# Fitting a minibinder to a zinc-finger protein

How can a helical binder cover exposed hydrophobic side chains while satisfying the polar backbone and charged groups among them? That is the problem at this site on a transcription factor zinc-finger domain-containing protein from Xanthomonadaceae.

Target: MLCPKCGAPMERVAHVNGHADRCTRCRGLWFEMLEHERLKDDAETIDTGDAEVGAEYNHVDRIKCPSCPQSPLIRMVDPQQPHIWFESCKRCYGRFYDAGEFRDYAEHTFAEFFRDLDAPQRD

Starting 92-residue minibinder: QYKIDYEQIKLVKKYKKMRKEFIKMAFEILDINEDNVELLADDTATNKVVKQAMKKFKNLSDEKREQLEHTMRMDLRYIKHALLEEIKKRNQ

Predicted complex (target, then binder):
């Protein structure tokens, strides 16, 4: 499997709750559908890349799914945490996070849940 | 320092408020039962459910339409997975 952003080989990162693929160069992360939810509690050990390096890849678009031949990825924001960007496959619904983004996603999930309970209920 | 996509956020927040209704409509239109839960992940089968839900969103660019439809289809796949796990537990 090759990284959809930089073309370097990806390595499998396996945990008891699931697995991901991590780029050996830019250290961005590919998750098959739902694996990002299964692994979010392990984000500090999975997302080992430099967030500054990850940010340099934010501008790389029109990338293809590393698993599905010729399927485009769609650039998305997380609906719970709109500062979190990911790329999702139109065919398999896997998702790619630039280095540091998955760790940021996992770190803020509790805070967003708490805000959702408060914000929309006010006059 | 990412630029915030306020339009995508607004659309997804609107969808989030109607999510229960969308899922209920998907079950009714597709007549979902334990034998056909895979239809929730079939883009051809779910197309009319997604298109009907999209009627509540007007004047979308192609990019924003694609993003929102993808969100809806991700939710249906998540629901399919949750249902299959529940069926598996009951058969153990």
């Amino acid at each position: 499997m090759l990284c959809p952003k930089c073309g370097a080989p990806m390595e499998r990162v396996a945990h008891v709750n699931g697995h991901a693929d991590r780029c050996t160069r830019c250290r961005g992360l590919w998750f098959e559908m739902l694996e990002h939810e299964r692994l979010k509690d392990d984000a500090e050990t999975i997302d080992t890349g430099d967030a500054e390096v990850g940010a340099e890849y934010n501008h790389v678009d029109r990338i293809k799914c590393p698993s599905c031949p010729q399927s485009p990825l769609i650039r998305m924001v997380d609906p719970q945490q709109p500062h979190i960007w990911f790329e999702s496959c139109k065919r398999c619904y896997g998702r790619f996070y630039d280095a540091g983004e998955f760790r940021d996603y996992a770190e803020h999930t509790f805070a967003e849940f708490f805000r959702d309970l408060d914000a929309p209920q006010r006059d | 320092q990412y630029k915030i996509d306020y339009e995508q956020i607004k659309l997804v927040k609107k969808y989030k408020k109607m999510r229960k209704e969308f899922i209920k409509m998907a079950f009714e239109i597709l007549d979902i039962n334990e034998d056909n839960v895979e239809l929730l992940a079939d883009d051809t089968a779910t197309n009319k459910v997604v298109k009907q839900a999209m009627k509540k969103f007007k004047n979308l660019s192609d990019e924003k339409r694609e993003q929102l439809e993808h969100t809806m289809r991700m939710d249906l796949r998540y629901i399919k997975h949750a249902l299959l796990e529940e069926i598996k537990k009951r058969n153990q």

Each round changes the template, the best design so far, and is compared with it. All structures and outcomes are a model's predictions, with nothing measured in a lab. Residues belong to the binder unless marked as the target's.

## Round 1: H70Y+R73W

What do larger aromatics do on helix 4?

Prediction: Binding is greatly reduced. In the template, H70 nestles among target I74, M76 and Y93 and hydrogen-bonds to target S88, while R73 leans on target Y93. The variant cannot be placed reliably, perhaps because the rings crowd this patch.

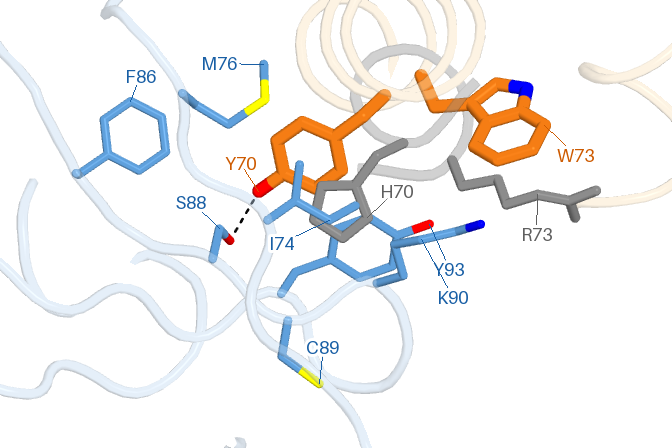
H70Y+R73W, with old side chains gray, new ones orange, and target residues including I74, M76, S88 and Y93 blue. The close-ups each come from a single predicted structure, whose polar contacts are dashed; the discussion ignores those that don't recur across predictions.

## Round 2: E34D+I79V

Does shortening a loop residue and a helix 4 residue matter?

Prediction: The pair comes out ahead and becomes the template. Neither position touches the target consistently before or after, so contacts do not explain the gain.

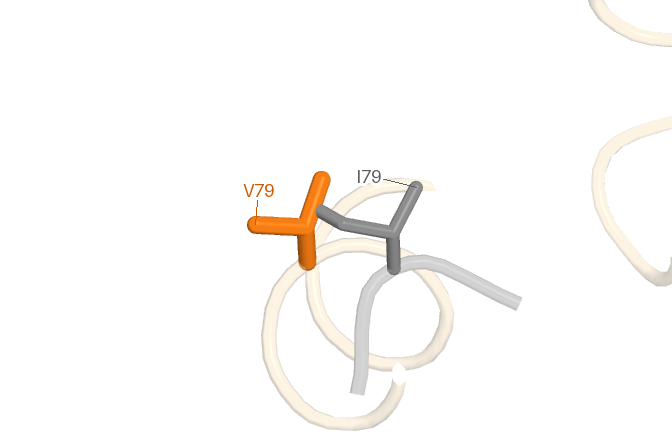
I79V, with no target residue near enough to draw.

## Round 3: Q8Y+E66D+T71F

How do two aromatics and a shorter acid fare?

Prediction: Binding is reduced. On helix 1, Y8 still touches target V77 but loses glutamine's hydrogen bond to that backbone and its contact with target M76. This may outweigh helix 4, where F71 gains packing against target P79. D66 keeps the salt bridge to target K90 but leaves target I74.

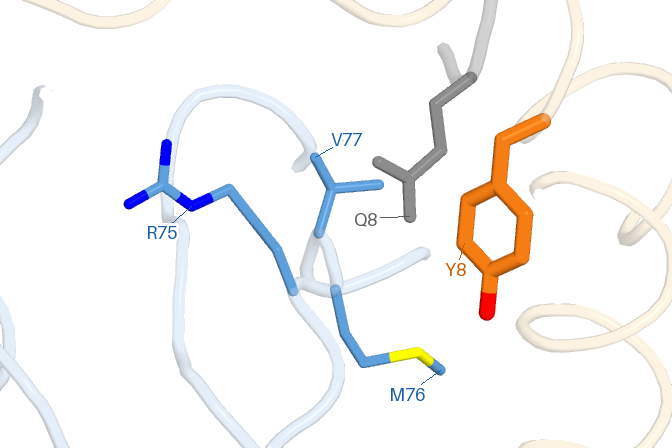
Q8Y beside target R75, M76 and V77.

## Round 4: I9K+Q67A

What about lysine on helix 1 and alanine on helix 4?

Prediction: The effect is strongly negative. K9 still meets target P82, but A67 cannot make glutamine's hydrogen bond to the target R75 backbone. The binder shifts and Q8 loses its backbone bond too, suggesting that these glutamines help align it.

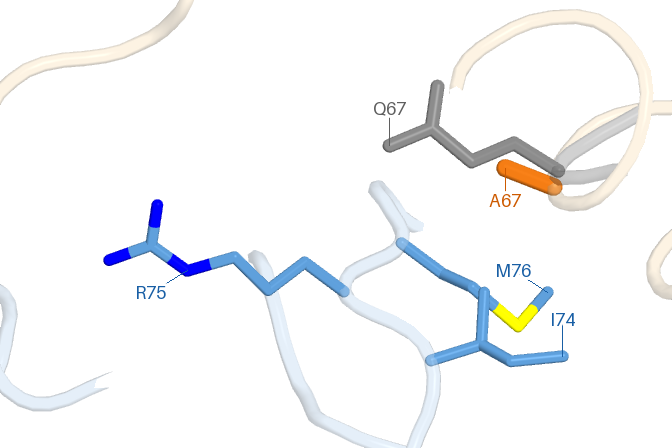
Q67A beside target I74, R75 and M76.

## Round 5: K10E+R73K

What follows a helix 1 charge reversal and a conservative swap?

Prediction: The variant comes out behind. Position 10 has no lasting contact either way, and K73 rests on target Y93 as arginine does, leaving the cause unclear.

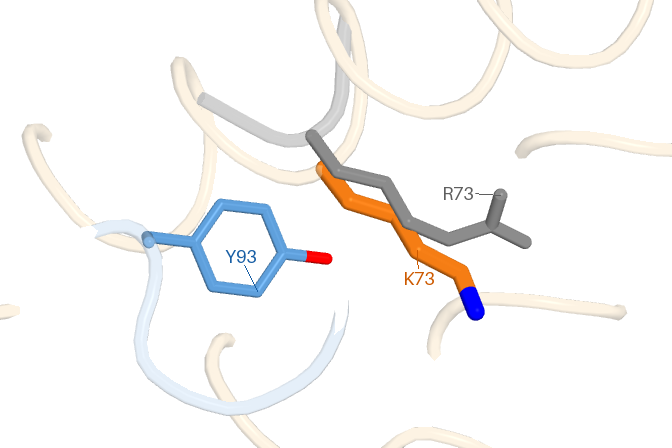
R73K beside target Y93.

## Round 6: D43W+H81Y

How do bigger side chains on helices 3 and 4 fare?

Prediction: Binding is sharply diminished. W43 gives up aspartate's glancing contact with target Y93, while Y81 keeps target L34 and adds target M33. These contacts hardly account for such a drop.

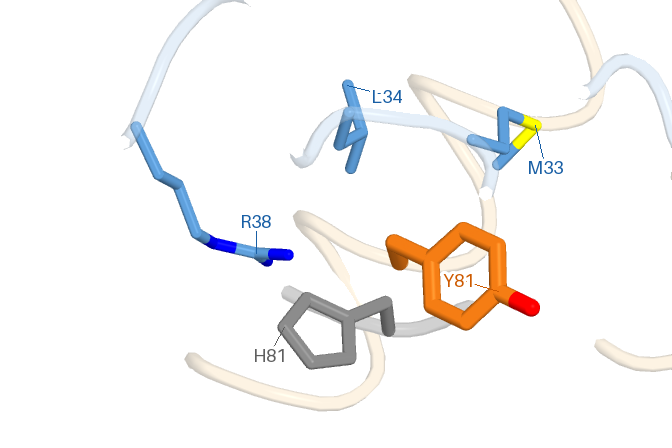
H81Y beside target M33, L34 and R38.

## Round 7: K13L+K16R+E66I

What if two charged residues turn hydrophobic and a lysine becomes arginine?

Prediction: Binding is improved, and all three changes enter the template. I66 stays against target I74, giving up the salt bridge to target K90. On helix 1, L13 now grazes target P82 and L117, R16 remains marginal, and I9 gains target V77. Better hydrophobic coverage may help, though no change is isolated.

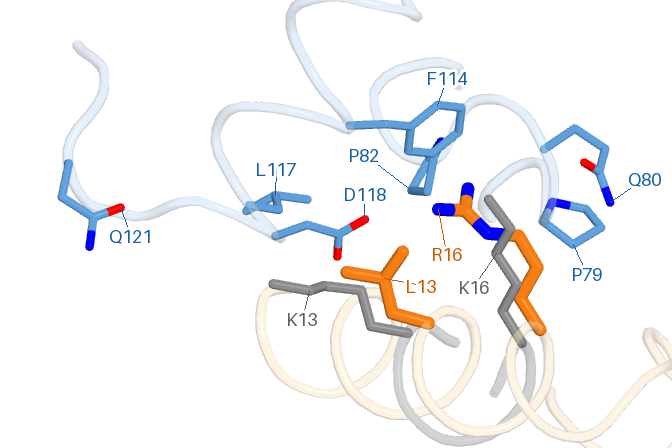
K13L+K16R with target residues including P79, Q80, P82 and L117.

## Round 8: D43M+Q67K+R77H

What does redistributing charge across helices 3 and 4 do?

Prediction: The design falls far behind. M43 has no stable contact, K67 preserves the bond to the target R75 backbone, and H77 still meets target M33 and Y93. The trouble may lie on helix 1, where Q8 loses its backbone bond and I9 its packing, both with target V77.

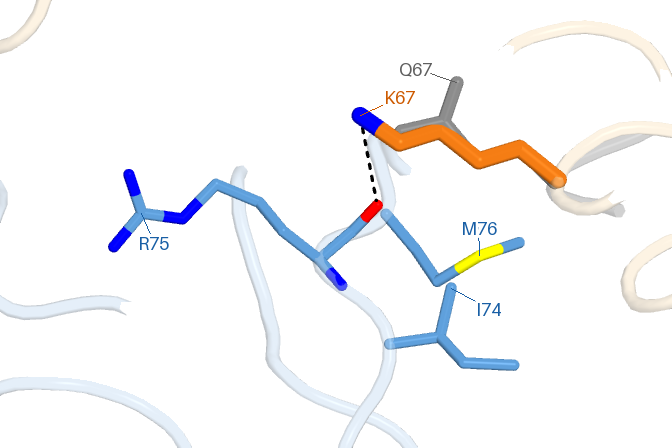
Q67K beside target I74, R75 and M76.

## Round 9: K3A+I66L+M74E

How does an interface acid fare alongside two aliphatic substitutions?

Prediction: The variant binds far more weakly, with no dependable placement. In the template, loop residue K3 is free, I66 touches target I74, and M74 lies against target F86 and Y93. A charge beside those rings is plausibly costly.

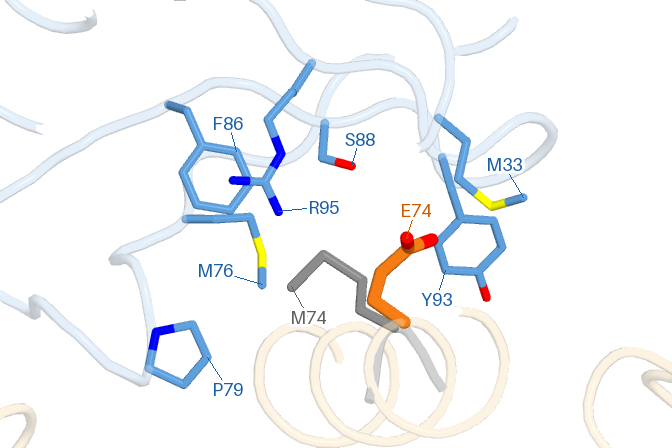
M74E overlaid on the earlier design's pose, near target F86, Y93 and R95.

## Round 10: K3V+R73Y+Y78I

What if helix 4's tyrosine moves and the opening loop gains valine?

Prediction: The effect is negative. Y73 maintains contact with target Y93, and V3 only brushes target W85. The binder shifts, and I78 lacks tyrosine's hydrogen bonds to target H36 and R95 and most of its packing, a likely cost.

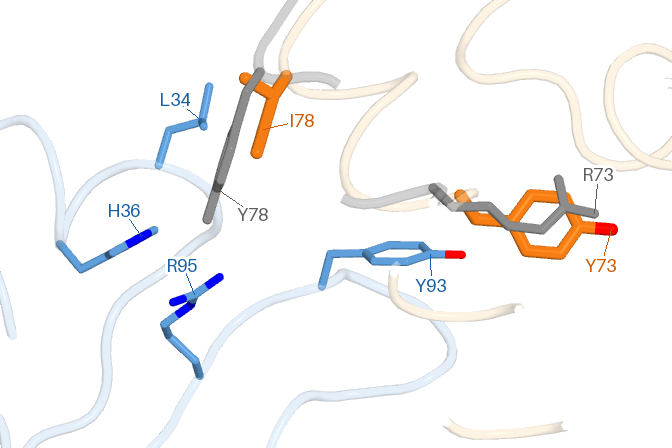
R73Y+Y78I with target L34, H36, Y93 and R95.

## Round 11: Q8K+K89E

What about a base on helix 1 and an acid on helix 4?

Prediction: Binding is greatly reduced. Position 89 stays off the interface, while K8 loses glutamine's contact with target M76 and its bond to the target V77 backbone. The binder moves, again suggesting that Q8 is an anchor.

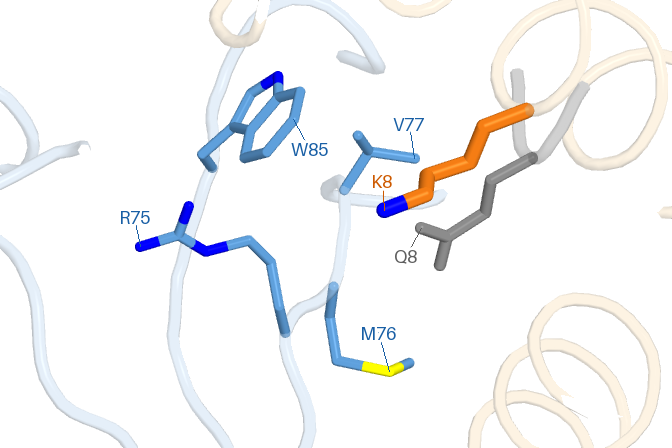
Q8K beside target R75, M76, V77 and W85.

## Round 12: V12L+M74E

How does this glutamate behave with a different partner?

Prediction: It comes out behind. In a shifted pose, E74 forms a salt bridge with target R95 but leaves target F86, and L12 keeps target P79 but loses target V77. The new ion pair apparently cannot repay the lost packing.

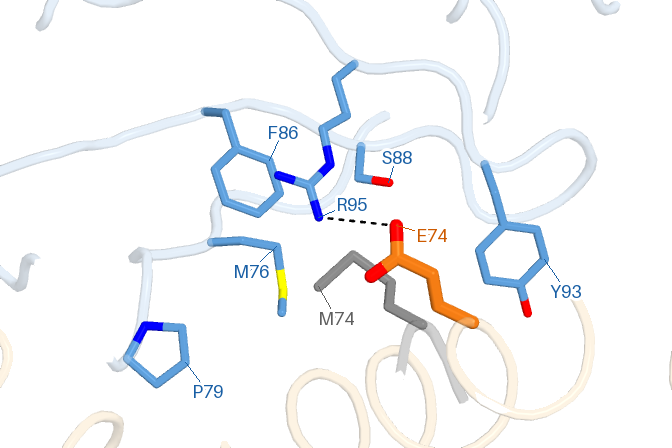
M74E with target residues including F86, Y93 and R95.

## Round 13: Q67D+H81W

What do aspartate and tryptophan bring to helix 4?

Prediction: The effect is strongly negative, and the binder's position becomes uncertain. Aspartate lacks the reach and hydrogen-bond donor that Q67 offers the target R75 backbone, and tryptophan may fit poorly where H81 meets target L34.

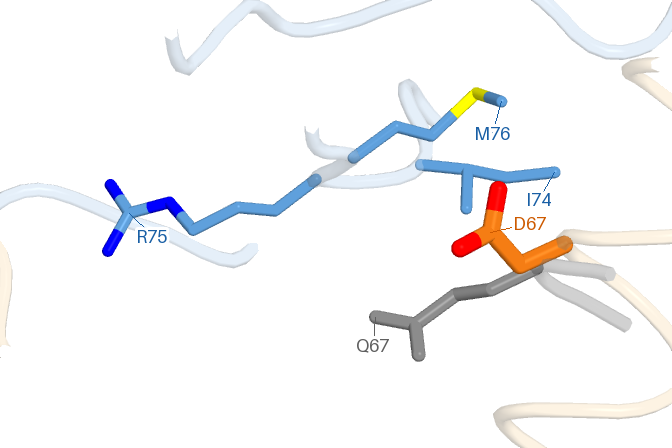
Q67D beside target I74, R75 and M76.

## Round 14: Y6K+E86K

What does adding lysine to helices 1 and 4 do?

Prediction: The design binds more tightly and becomes the template. Position 6 remains without a regular partner, but K86 newly reaches target D118, where positive charge should suit better than negative. Hydrogen bonds also appear from R16 to the target Q80 backbone and from R77 to target Y93.

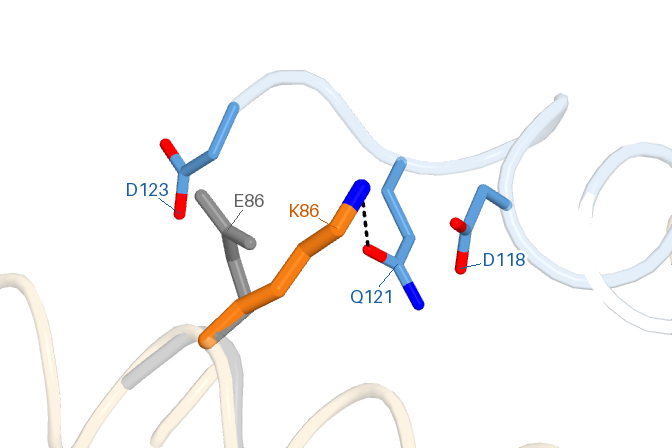
E86K near target D118, Q121 and D123, with the old binder overlaid on the new pose.

## Round 15: Y2S+R90L

Do changes near the chain ends matter?

Prediction: Binding is essentially unchanged, so the template stays. S2 drops tyrosine's contacts with target N58 and H59, suggesting that they are dispensable. Position 90 remains outside the interface.

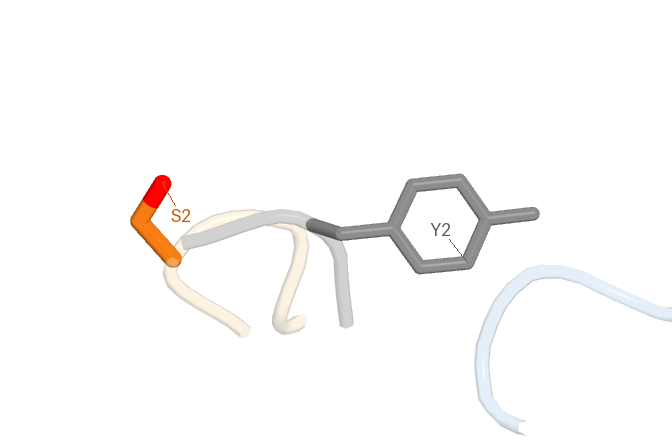
Y2S, with the old binder overlaid on the new pose and no target residue near enough to draw.

## Round 16: K3M+R77I

What if two basic residues become hydrophobic?

Prediction: The variant comes out about level and is not kept. M3 settles against target N58 and W85. I77 retains target M33 and Y93 and adds target L34, while D43 replaces arginine as a hydrogen-bond partner for target Y93. Gains and losses may cancel.

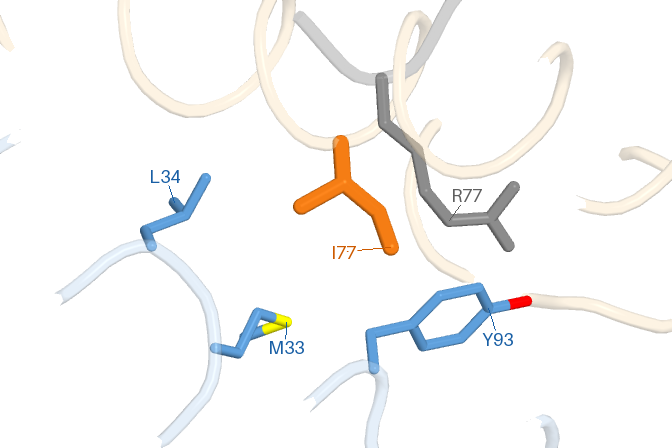
R77I beside target M33, L34 and Y93.

## Round 17: I66F+H70S

What happens when bulk moves one turn along helix 4?

Prediction: Binding is sharply diminished. F66 adds target K90, but S70 retains only target M76, losing histidine's other packing and its bond to target S88. Serine probably leaves this spot underfilled.

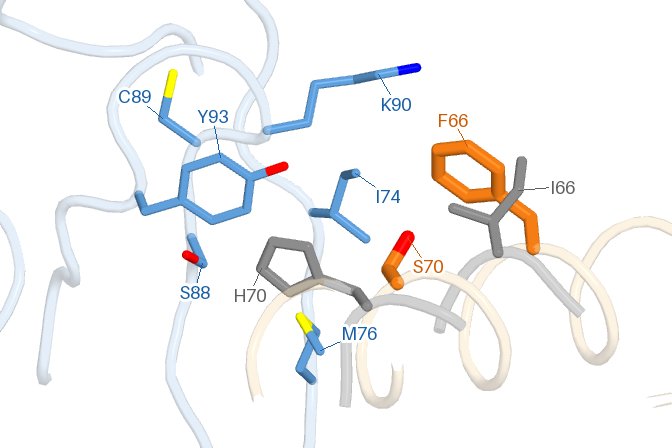
I66F+H70S with target residues including I74, M76, S88 and K90.

## Round 18: Q8V+V12Y

How does helix 1 respond to valine and tyrosine?

Prediction: The pair comes out far behind. Y12 keeps target V77 and P79, but V8 cannot reproduce glutamine's bonds to the target R75 and V77 backbone. That loss may explain why the binder shifts and R16 releases target Q80.

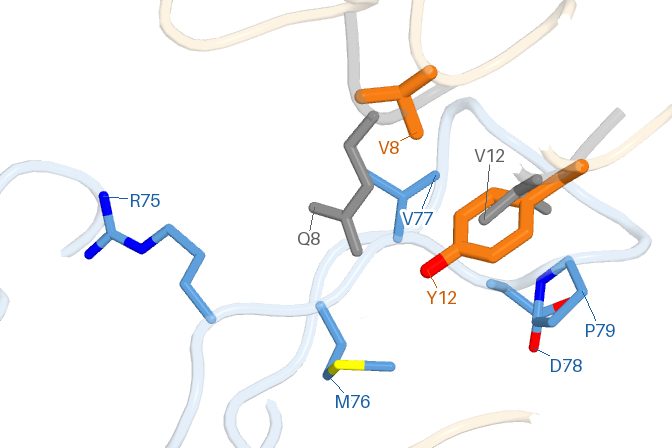
Q8V+V12Y along target R75 through P79.

## Round 19: R16V+H70I+R73M

What if three polar interface residues turn nonpolar?

Prediction: The design binds more weakly. I70 and M73 preserve their predecessors' packing partners, and V16 touches target P79. However, the pose shifts, and hydrogen bonds vanish from position 70 to target S88 and from position 16 to the target P79 and Q80 backbone. Packing alone seems an incomplete substitute.

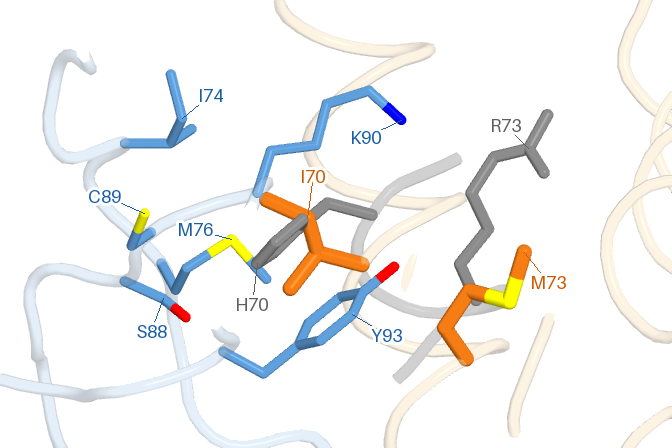
H70I+R73M with target residues including I74, M76, S88 and Y93.

## The resulting design

The best design comes from round 14. It carries Y6K+K13L+K16R+E34D+E66I+I79V+E86K and is predicted to bind much more tightly than the start, with a confidently modelled interface.

Final sequence: QYKIDKEQIKLVLKYRKMRKEFIKMAFEILDINDDNVELLADDTATNKVVKQAMKKFKNLSDEKRIQLEHTMRMDLRYVKHALLEKIKKRNQ

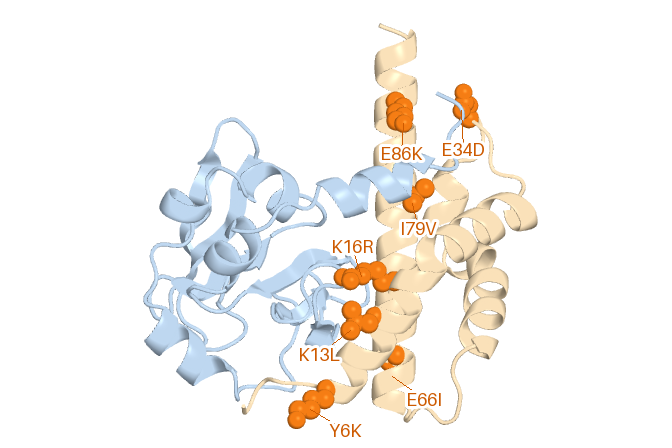
The final complex, with the target pale blue, the binder pale orange and changed side chains as orange spheres.

## What this target wants

The predictions favor glutamines at binder positions 8 and 67, hydrogen-bonding to the target's R75–V77 strand, and histidine at 70, combining packing with a bond to target S88. Around these, they favor hydrophobic side chains at 9, 12, 66 and 74, and a tyrosine at 78 that reaches target R95. At the rim, the best design places R16 by the target P79–Q80 backbone, V79 against target L117 and K86 beside target D118. Positions 2 and 77 appear more forgiving.

The predictions disfavor replacing either glutamine or H70, putting an acid at 74, or enlarging the ring at 81. Every variant replacing R73 also falls behind. Because the changes always come in groups, these preferences for individual positions remain inferences.